# Reshaping a nanobody against an archaeal ferredoxin-type protein

The target is a 4Fe-4S ferredoxin-type domain-containing protein, or possibly one domain of it, from a Candidatus Bathyarchaeota archaeon.

Target sequence: MTSEKSYILTEKCKRCEVCPPIQACPSKAFYRFDPDYPPVVDLEMCLGCGTCVETCPHKAVILKKPA

Starting nanobody (VHH): QVQLQESGGGLVQAGGSLRLSCAASGSLSSHAVYGWYRQAPGKEREFVAGIGSYGITLYADSVKGRFTISRDNAKNTVYLQMNSLKPEDTAVYYCAVIDLLDDDYDDSGGDLYKYWGQGTQVTVSS

Structure prediction before any mutation:
């Protein structure tokens, strides 16, 4: 179990029609309220595994400790 | 299954306020995600506001600062407080929900939400 969680750098997010982190997240912690907006992360469901960092082609996902 | 019922719509003068409610019947977890959409005549349905777990919220730019979304998990109810209403806000408003823990949840490509209400009319007169 890790204390790091996924966060979205909205300035880098291109709002792709299909969001690779949403597809790849094993705990399904990523979702979008609407396709015209960046995804958000449910921090309770996030496992901190880092798969999403690797799958976003725009480098818009990072791991960091919650504040 | 989940059924949604919107209420609180009506006729209001520009500058006024309305509070919409969306009551959900059925079983929803604390990871349910709600959205409000609206559709004006001759226009496509557009996102208005959403609320997820941990109180995460998102607003469309056109309503930011004027509308507030909130939820009461004990009542399975979501609210949309609409202040400083403009004629451009005239539309049918729809509530929608998905439970992220639902076995049928599939977030690839399409709309996030699985269940939709029938809508409530909001009319803002000038």
């Amino acid at each position: 179990m890790t204390s790091e969680k996924s966060y979205i750098l909205t300035e880098k997010c291109k709002r792709c029609e299909v969001c690779p982190p949403i597809q790849a997240c094993p705990s399904k912690a990523f979702y979008r309220f609407d396709p015209d907006y960046p995804p958000v992360v449910d921090l309770e469901m996030c496992l901190g595994c880092g798969t999403c960092v690797e799958t976003c082609p725009h480098k818009a996902v990072i791991l960091k400790k919650p504040a | 299954q989940v059924q949604l019922q919107e209420s609180g719509g009506g006729l209001v003068q520009a500058g006024g306020s309305l509070r919409l409610s969306c009551a959900a019947s059925g079983s929803l977890s604390s990871h349910a995600v709600y959205g409000w959409y609206r559709q004006a005549p001759g226009k496509e349905r557009e996102f208005v506001a959403g609320i997820g777990s941990y109180g995460i919220t998102l607003y469309a730019d056109s309503v930011k600062g004027r509308f507030t979304i909130s939820r009461d998990n004990a009542k399975n109810t979501v609210y949309l407080q609409m202040n400083s209403l403009k004629p451009e806000d005239t539309a049918v408003y729809y509530c929608a929900v998905i439970d992220l823990l639902d076995d049928d949840y599939d977030d690839s490509g399409g709309d996030l939400y699985k269940y939709w209400g029938q809508g409530t009319q909001v009319t803002v007169s000038s």

Numbering is sequential along each chain, without an antibody scheme. The site consists mostly of loops, where the target presents aromatic Tyr31, Phe33 and Tyr37 alongside acidic Asp42 and Glu44. All structures and binding outcomes here are predicted, not measured.

Each design modifies the template, meaning the best design so far, and is compared with it. Swapped residues always belong to the binder.

## Leu112→Ile

The predicted effect of Leu112→Ile on binding is neutral. This CDR3 side chain trades target Tyr31 for Arg32, Asp34 and Pro35, while binder Asp107 gains a salt bridge to target Arg32. The new contacts bring no net benefit, so the template stays.

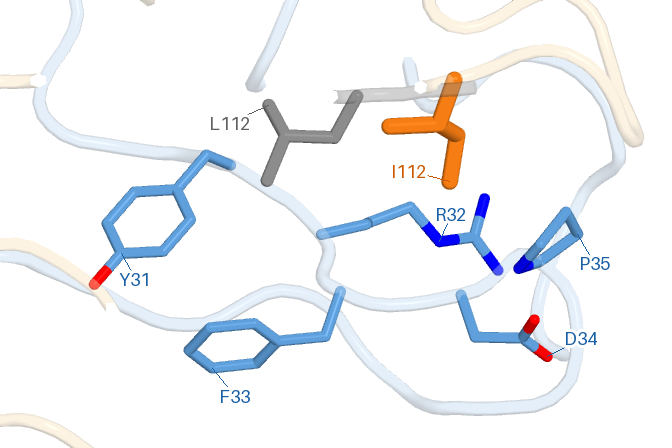
Leu112→Ile, with the old side chain gray, the new one orange, and target Tyr31 through Pro35 blue. Dashes in these pictures mark polar contacts in a single prediction; the text counts only contacts that most of the models share.

## Tyr54→His

In the modelled complex, the Tyr54→His variant binds more favorably than the template. In CDR2, tyrosine rests against target Glu44; histidine keeps that contact and also packs against and hydrogen-bonds to Asp42. Binder Ser53 gains hydrogen bonds to target Tyr31, although CDR3 loses some packing. The smaller polar ring may fit this acidic patch better. His54 is carried forward.

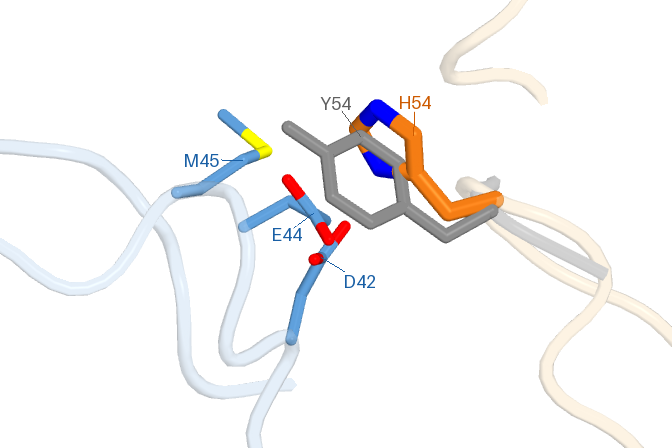
Tyr54→His near target Asp42, Glu44 and Met45, with the old binder laid onto the new pose.

## Gly110→Phe

With Gly110→Phe included, the binder is expected to track the template closely. Both residues merely graze target Pro35 from CDR3, so the added ring finds little to cover. Glycine stays.

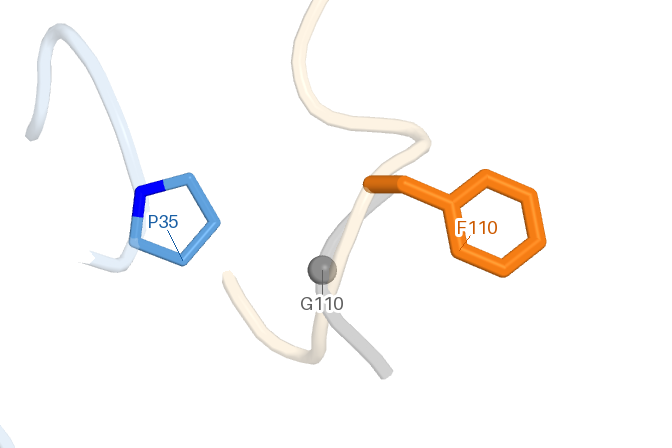
Gly110→Phe beside target Pro35.

## Leu112→Ile on the His54 template

Predicted binding under Leu112→Ile is preserved. In this template leucine already lies against target Arg32, Asp34 and Pro35, and its isomer does the same. The swap is not adopted.

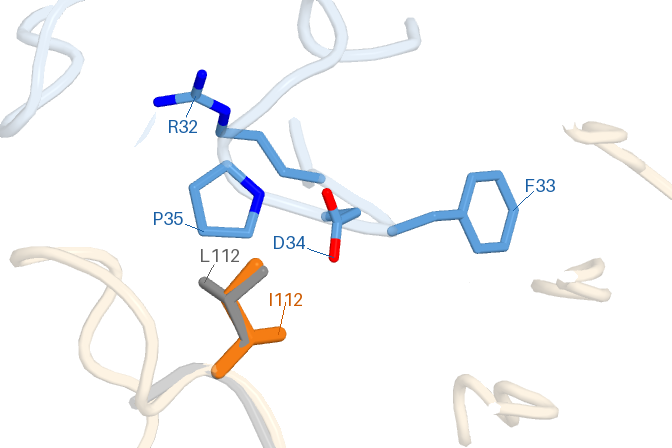
Leu112→Ile beside target Arg32 through Pro35.

## Asp107→Tyr

Asp107→Tyr gives a better predicted binder. The CDR3 aspartate touches target Val18 and Ile22, hydrogen-bonds to Gln23 and the Cys19 backbone, and forms a salt bridge with Arg32. Tyrosine simply lies against the target's helical Ile22 and Gln23. Covering that surface with a ring may be worth more than polar bonds that require stripping water from a charge. Tyr107 joins the template.

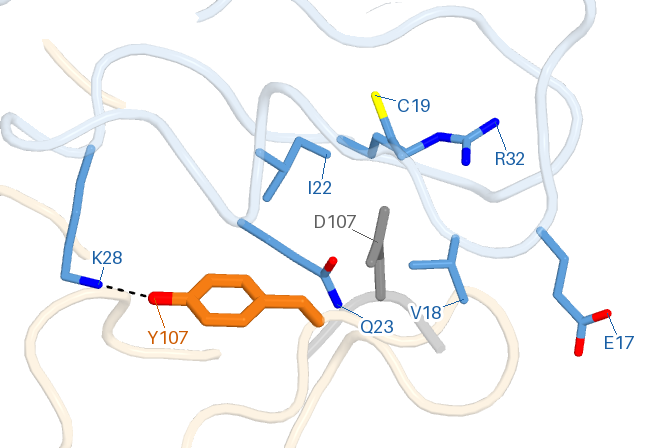
Asp107→Tyr among target Val18, Cys19, Ile22, Gln23 and Arg32.

## His54→Tyr, Ile56→Gly and Asp111→Glu

Where His54→Tyr, Ile56→Gly and Asp111→Glu are made, predicted affinity falls sharply. Position 54 loses its hydrogen bond to target Asp42, and glycine gives up the packing of CDR2 Ile56 against target Phe33, Val40 and Asp42. Neither residue at CDR3 position 111 makes lasting contact. The CDR2 losses are plausible causes, but their shares cannot be separated.

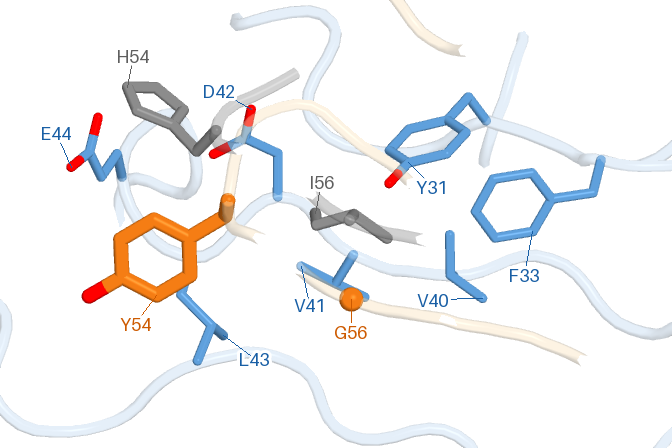
His54→Tyr and Ile56→Gly near target Phe33, Val40, Asp42 and Glu44.

## Tyr113→Ile

The computed effect of Tyr113→Ile is strongly unfavorable. The CDR3 tyrosine packs against target Phe33 and hydrogen-bonds to its backbone. Isoleucine, shorter and without a hydroxyl, holds no stable contact. Binder framework Tyr37 also lets go of target Asp34, suggesting that the damage spreads.

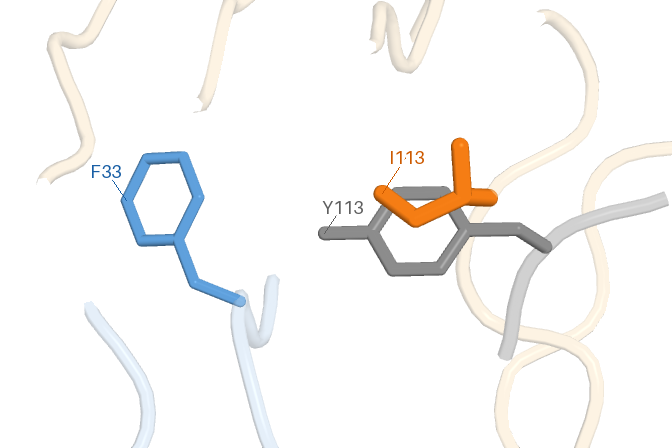
Tyr113→Ile beside target Phe33.

## Ile51→Met

In the modelled complex, the Ile51→Met variant binds less favorably than the template. Either CDR2 residue only brushes target Phe33. However, binder His54 loses its hold on target Asp42, so the cost may arise indirectly through loop shape.

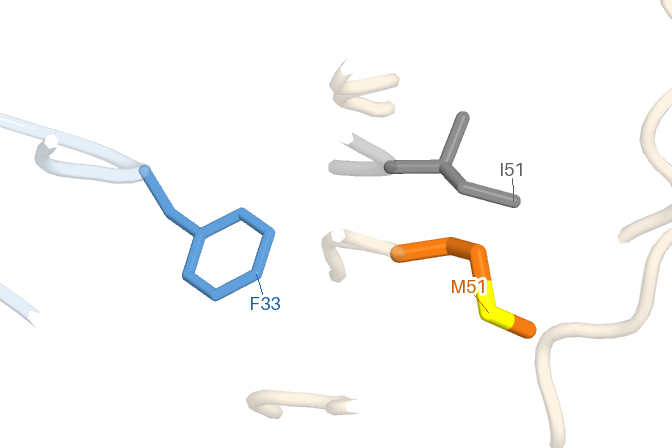
Ile51→Met beside target Phe33.

## Gly52→Arg, Leu58→Ile and Tyr59→Asn

With Gly52→Arg, Leu58→Ile and Tyr59→Asn in CDR2, the binder is expected to fall far short of the template. Where glycine made little contact, arginine forms a salt bridge with target Asp42 and hydrogen-bonds to the Lys28 and Ala29 backbone. Positions 58 and 59 keep their contacts, but binder Ser53 separates from target Tyr31. Arginine may crowd its neighbor, though this design does not isolate it.

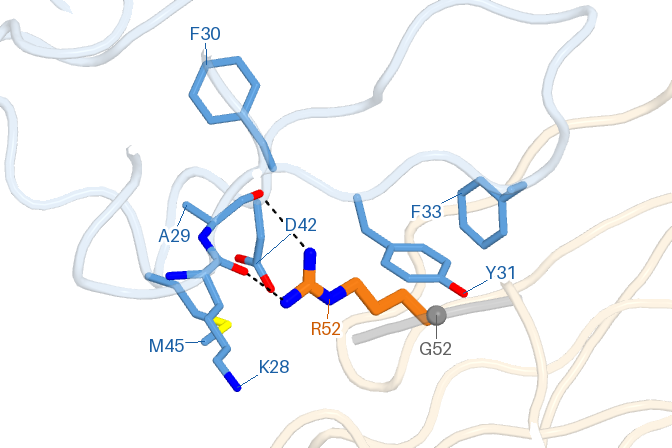
Gly52→Arg among target Lys28, Ala29, Tyr31, Phe33 and Asp42.

## His54→Asn

Predicted binding under His54→Asn is severely impaired. Asparagine still hydrogen-bonds to target Asp42 but no longer packs against it, and binder Ser53 loses target Tyr31. Since tyrosine also does worse here, histidine's particular combination of ring size and polarity seems to matter.

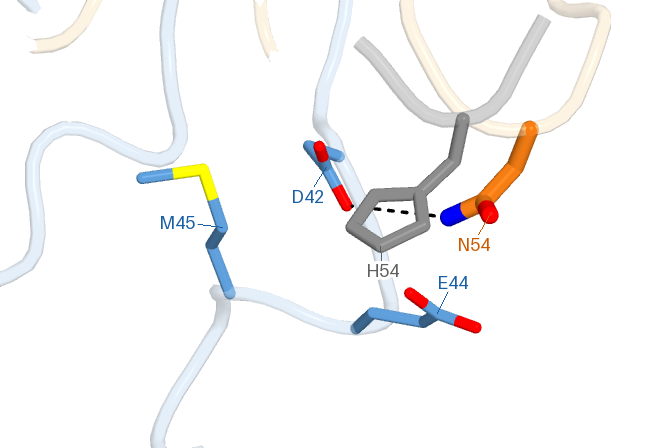
His54→Asn near target Asp42, Glu44 and Met45.

## Ala32→Ser, Gly110→Phe and Leu112→Ile

Ala32→Ser, Gly110→Phe and Leu112→Ile together give a better predicted binder. Unlike glycine, Phe110 packs against target Cys16, Glu17 and Pro35 and pairs backbones with Glu17. Binder Ser108 gains a backbone hydrogen bond with target Cys19, a hydrogen bond to Gln23 and contact with Ile22. Position 112 keeps its partners, and CDR1 position 32 still has no steady ones.

Gly110→Phe and Leu112→Ile were each neutral on earlier templates, so the gain may depend on the combination, on Ser32 or on the presence of Tyr107. All three swaps enter the template.

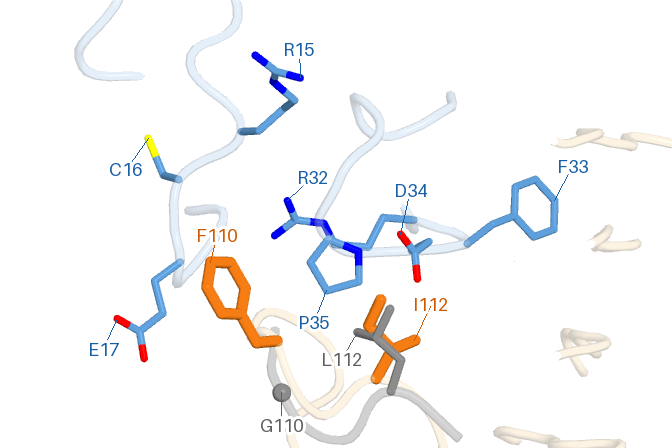
Leu112→Ile and Gly110→Phe near target Cys16, Glu17, Arg32, Asp34 and Pro35.

## Tyr107→Ile

Where Tyr107→Ile is made, computed affinity drops steeply. Contact shifts from target Ile22 to Gln23, and binder Ser53 loses its hydrogen bonds to target Tyr31. Hydrophobicity alone appears insufficient here; tyrosine's reach or flat shape may count.

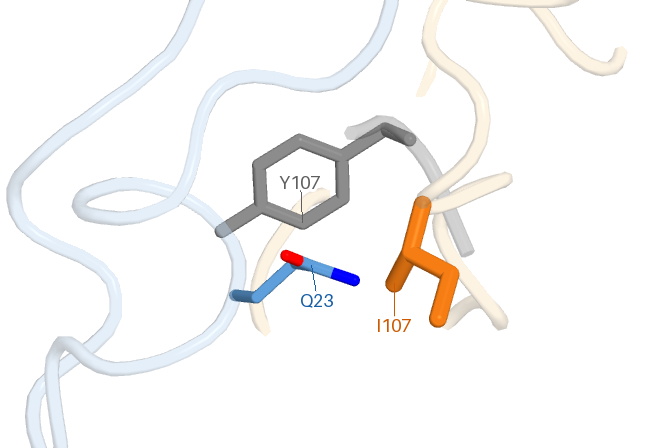
Tyr107→Ile beside target Gln23, with the old binder laid onto the new pose.

## Val33→Ile, Ile51→Leu and Leu100→Tyr

The predicted effect of Val33→Ile, Ile51→Leu and Leu100→Tyr is unfavorable. CDR1 position 33 still covers target Tyr31 and Phe33, and position 51 remains marginal. In CDR3, tyrosine extends beyond leucine's partner, target Tyr31, to Ile22, Lys28 and Phe30. Meanwhile binder Ser108 loses its links to target Cys19, Ile22 and Gln23, which may outweigh those gains.

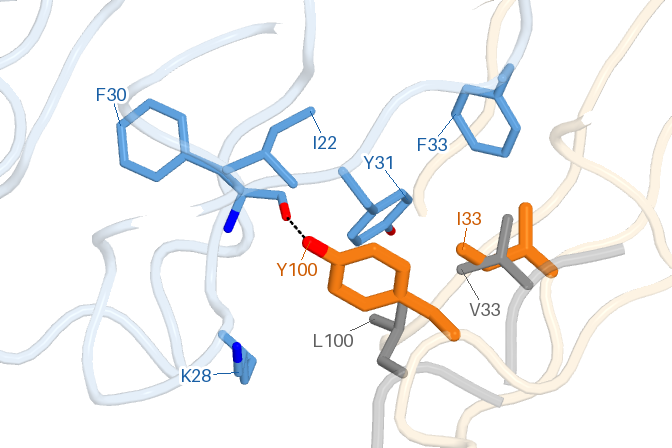
Leu100→Tyr and Val33→Ile among target Ile22, Lys28, Phe30, Tyr31 and Phe33.

## Leu100→Tyr

Modelled alone, Leu100→Tyr binds far less favorably than the template. Tyrosine keeps target Tyr31 and adds a hydrogen bond to the Arg32 backbone, yet binder Ser108 again loses its links to target Cys19 and Ile22. The bulkier residue probably displaces another part of CDR3.

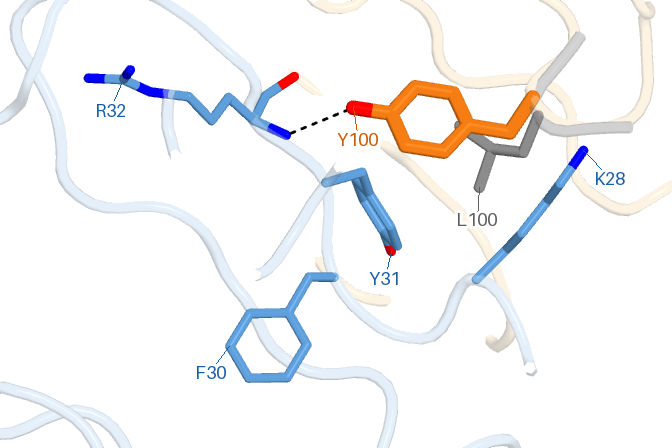
Leu100→Tyr near target Lys28, Phe30, Tyr31 and Arg32.

## Ser108→Arg

With Ser108→Arg included, the binder is expected to trail the template badly. Serine hydrogen-bonds to target Cys19 and Gln23, whereas arginine only skims Val18 and Gln23. Binder Phe110 also loses its backbone bond with target Glu17. A long side chain apparently prevents the loop from sitting close.

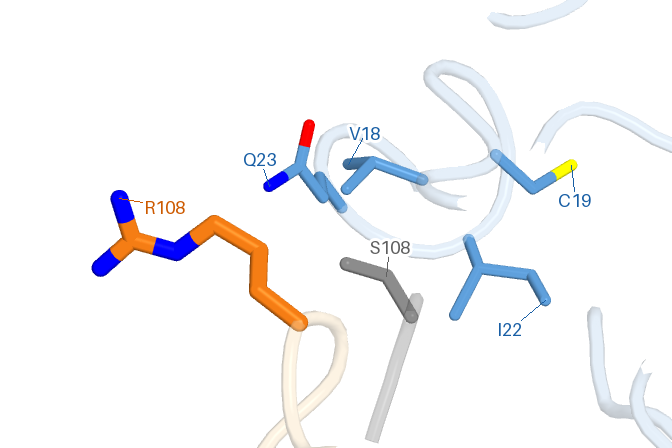
Ser108→Arg near target Val18, Cys19, Ile22 and Gln23.

## Ser108→Arg, Phe110→Leu and Ile112→Glu

Predicted binding under Ser108→Arg, Phe110→Leu and Ile112→Glu is impaired. Arginine meets target Val18 but lacks serine's hydrogen bonds. Leucine retains packing with target Glu17 and Pro35 while losing Cys16 and the backbone bond. Glutamate leaves isoleucine's patch, perhaps repelled by target Asp34. The contacts do not explain why this costs less than Ser108→Arg alone.

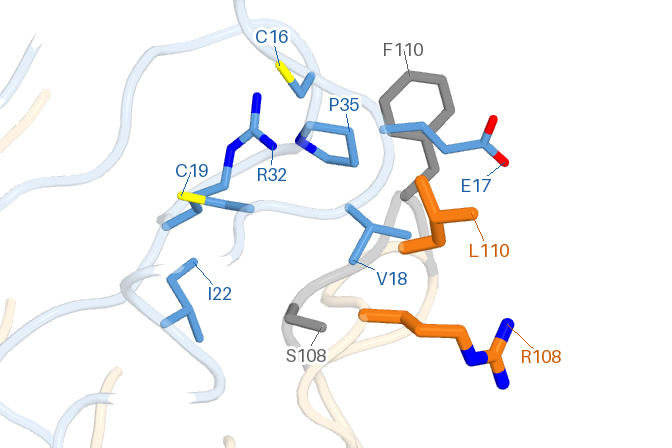
Phe110→Leu and Ser108→Arg near target Cys16 through Cys19, Ile22 and Pro35.

## Gly50→Asp, Thr57→Leu and Ser108→Val

Where Gly50→Asp, Thr57→Leu and Ser108→Val are made, predicted affinity plunges. The original CDR2 residues lie at the edge of target Phe33, and valine removes the hydroxyl of Ser108. This variant cannot be placed reliably on the target, so contacts cannot identify a cause.

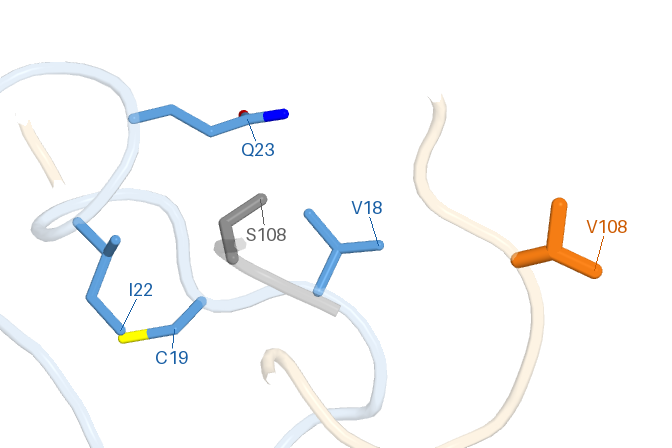
Ser108→Val near target Val18, Cys19, Ile22 and Gln23, with the variant laid onto the earlier design's pose.

## The resulting nanobody

The best design carries Ala32→Ser, Tyr54→His, Asp107→Tyr, Gly110→Phe and Leu112→Ile. It is predicted to bind far better than the starting nanobody, with moderate confidence in its interface.

Final sequence: QVQLQESGGGLVQAGGSLRLSCAASGSLSSHSVYGWYRQAPGKEREFVAGIGSHGITLYADSVKGRFTISRDNAKNTVYLQMNSLKPEDTAVYYCAVIDLLDDDYDYSGFDIYKYWGQGTQVTVSS

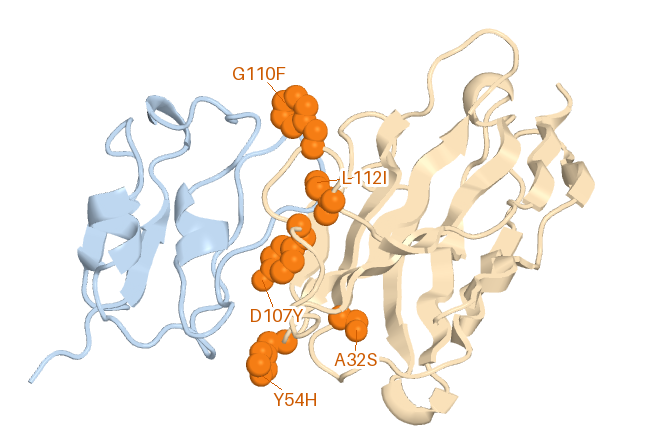
The final complex, with the target pale blue, the binder pale orange and side chains that differ from the start as orange spheres.

## What this target wants

The predictions favor hydrophobic and aromatic cover around target Phe33, supplied by binder Val33, Phe47, Ile56, Leu58 and Tyr113, with binder Tyr37 and Tyr113 hydrogen-bonding to its backbone. At target Asp42 and Glu44 they favor binder His54, next to a Ser53 that can reach target Tyr31.

In CDR3, they favor leucine at 100, tyrosine at 107 against target Ile22, a small serine at 108, and leucine or isoleucine at 112. In that setting, binder Phe110 can cover target Cys16, Glu17 and Pro35.

They disfavor extra bulk at binder positions 100 and 108, isoleucine in place of Tyr107 or Tyr113, methionine at 51, and tyrosine or asparagine at 54. Arginine at 52, glycine at 56 and glutamate at 112 are suspect, though seen only alongside other swaps. A new contact is best judged together with what the rest of the interface gives up for it.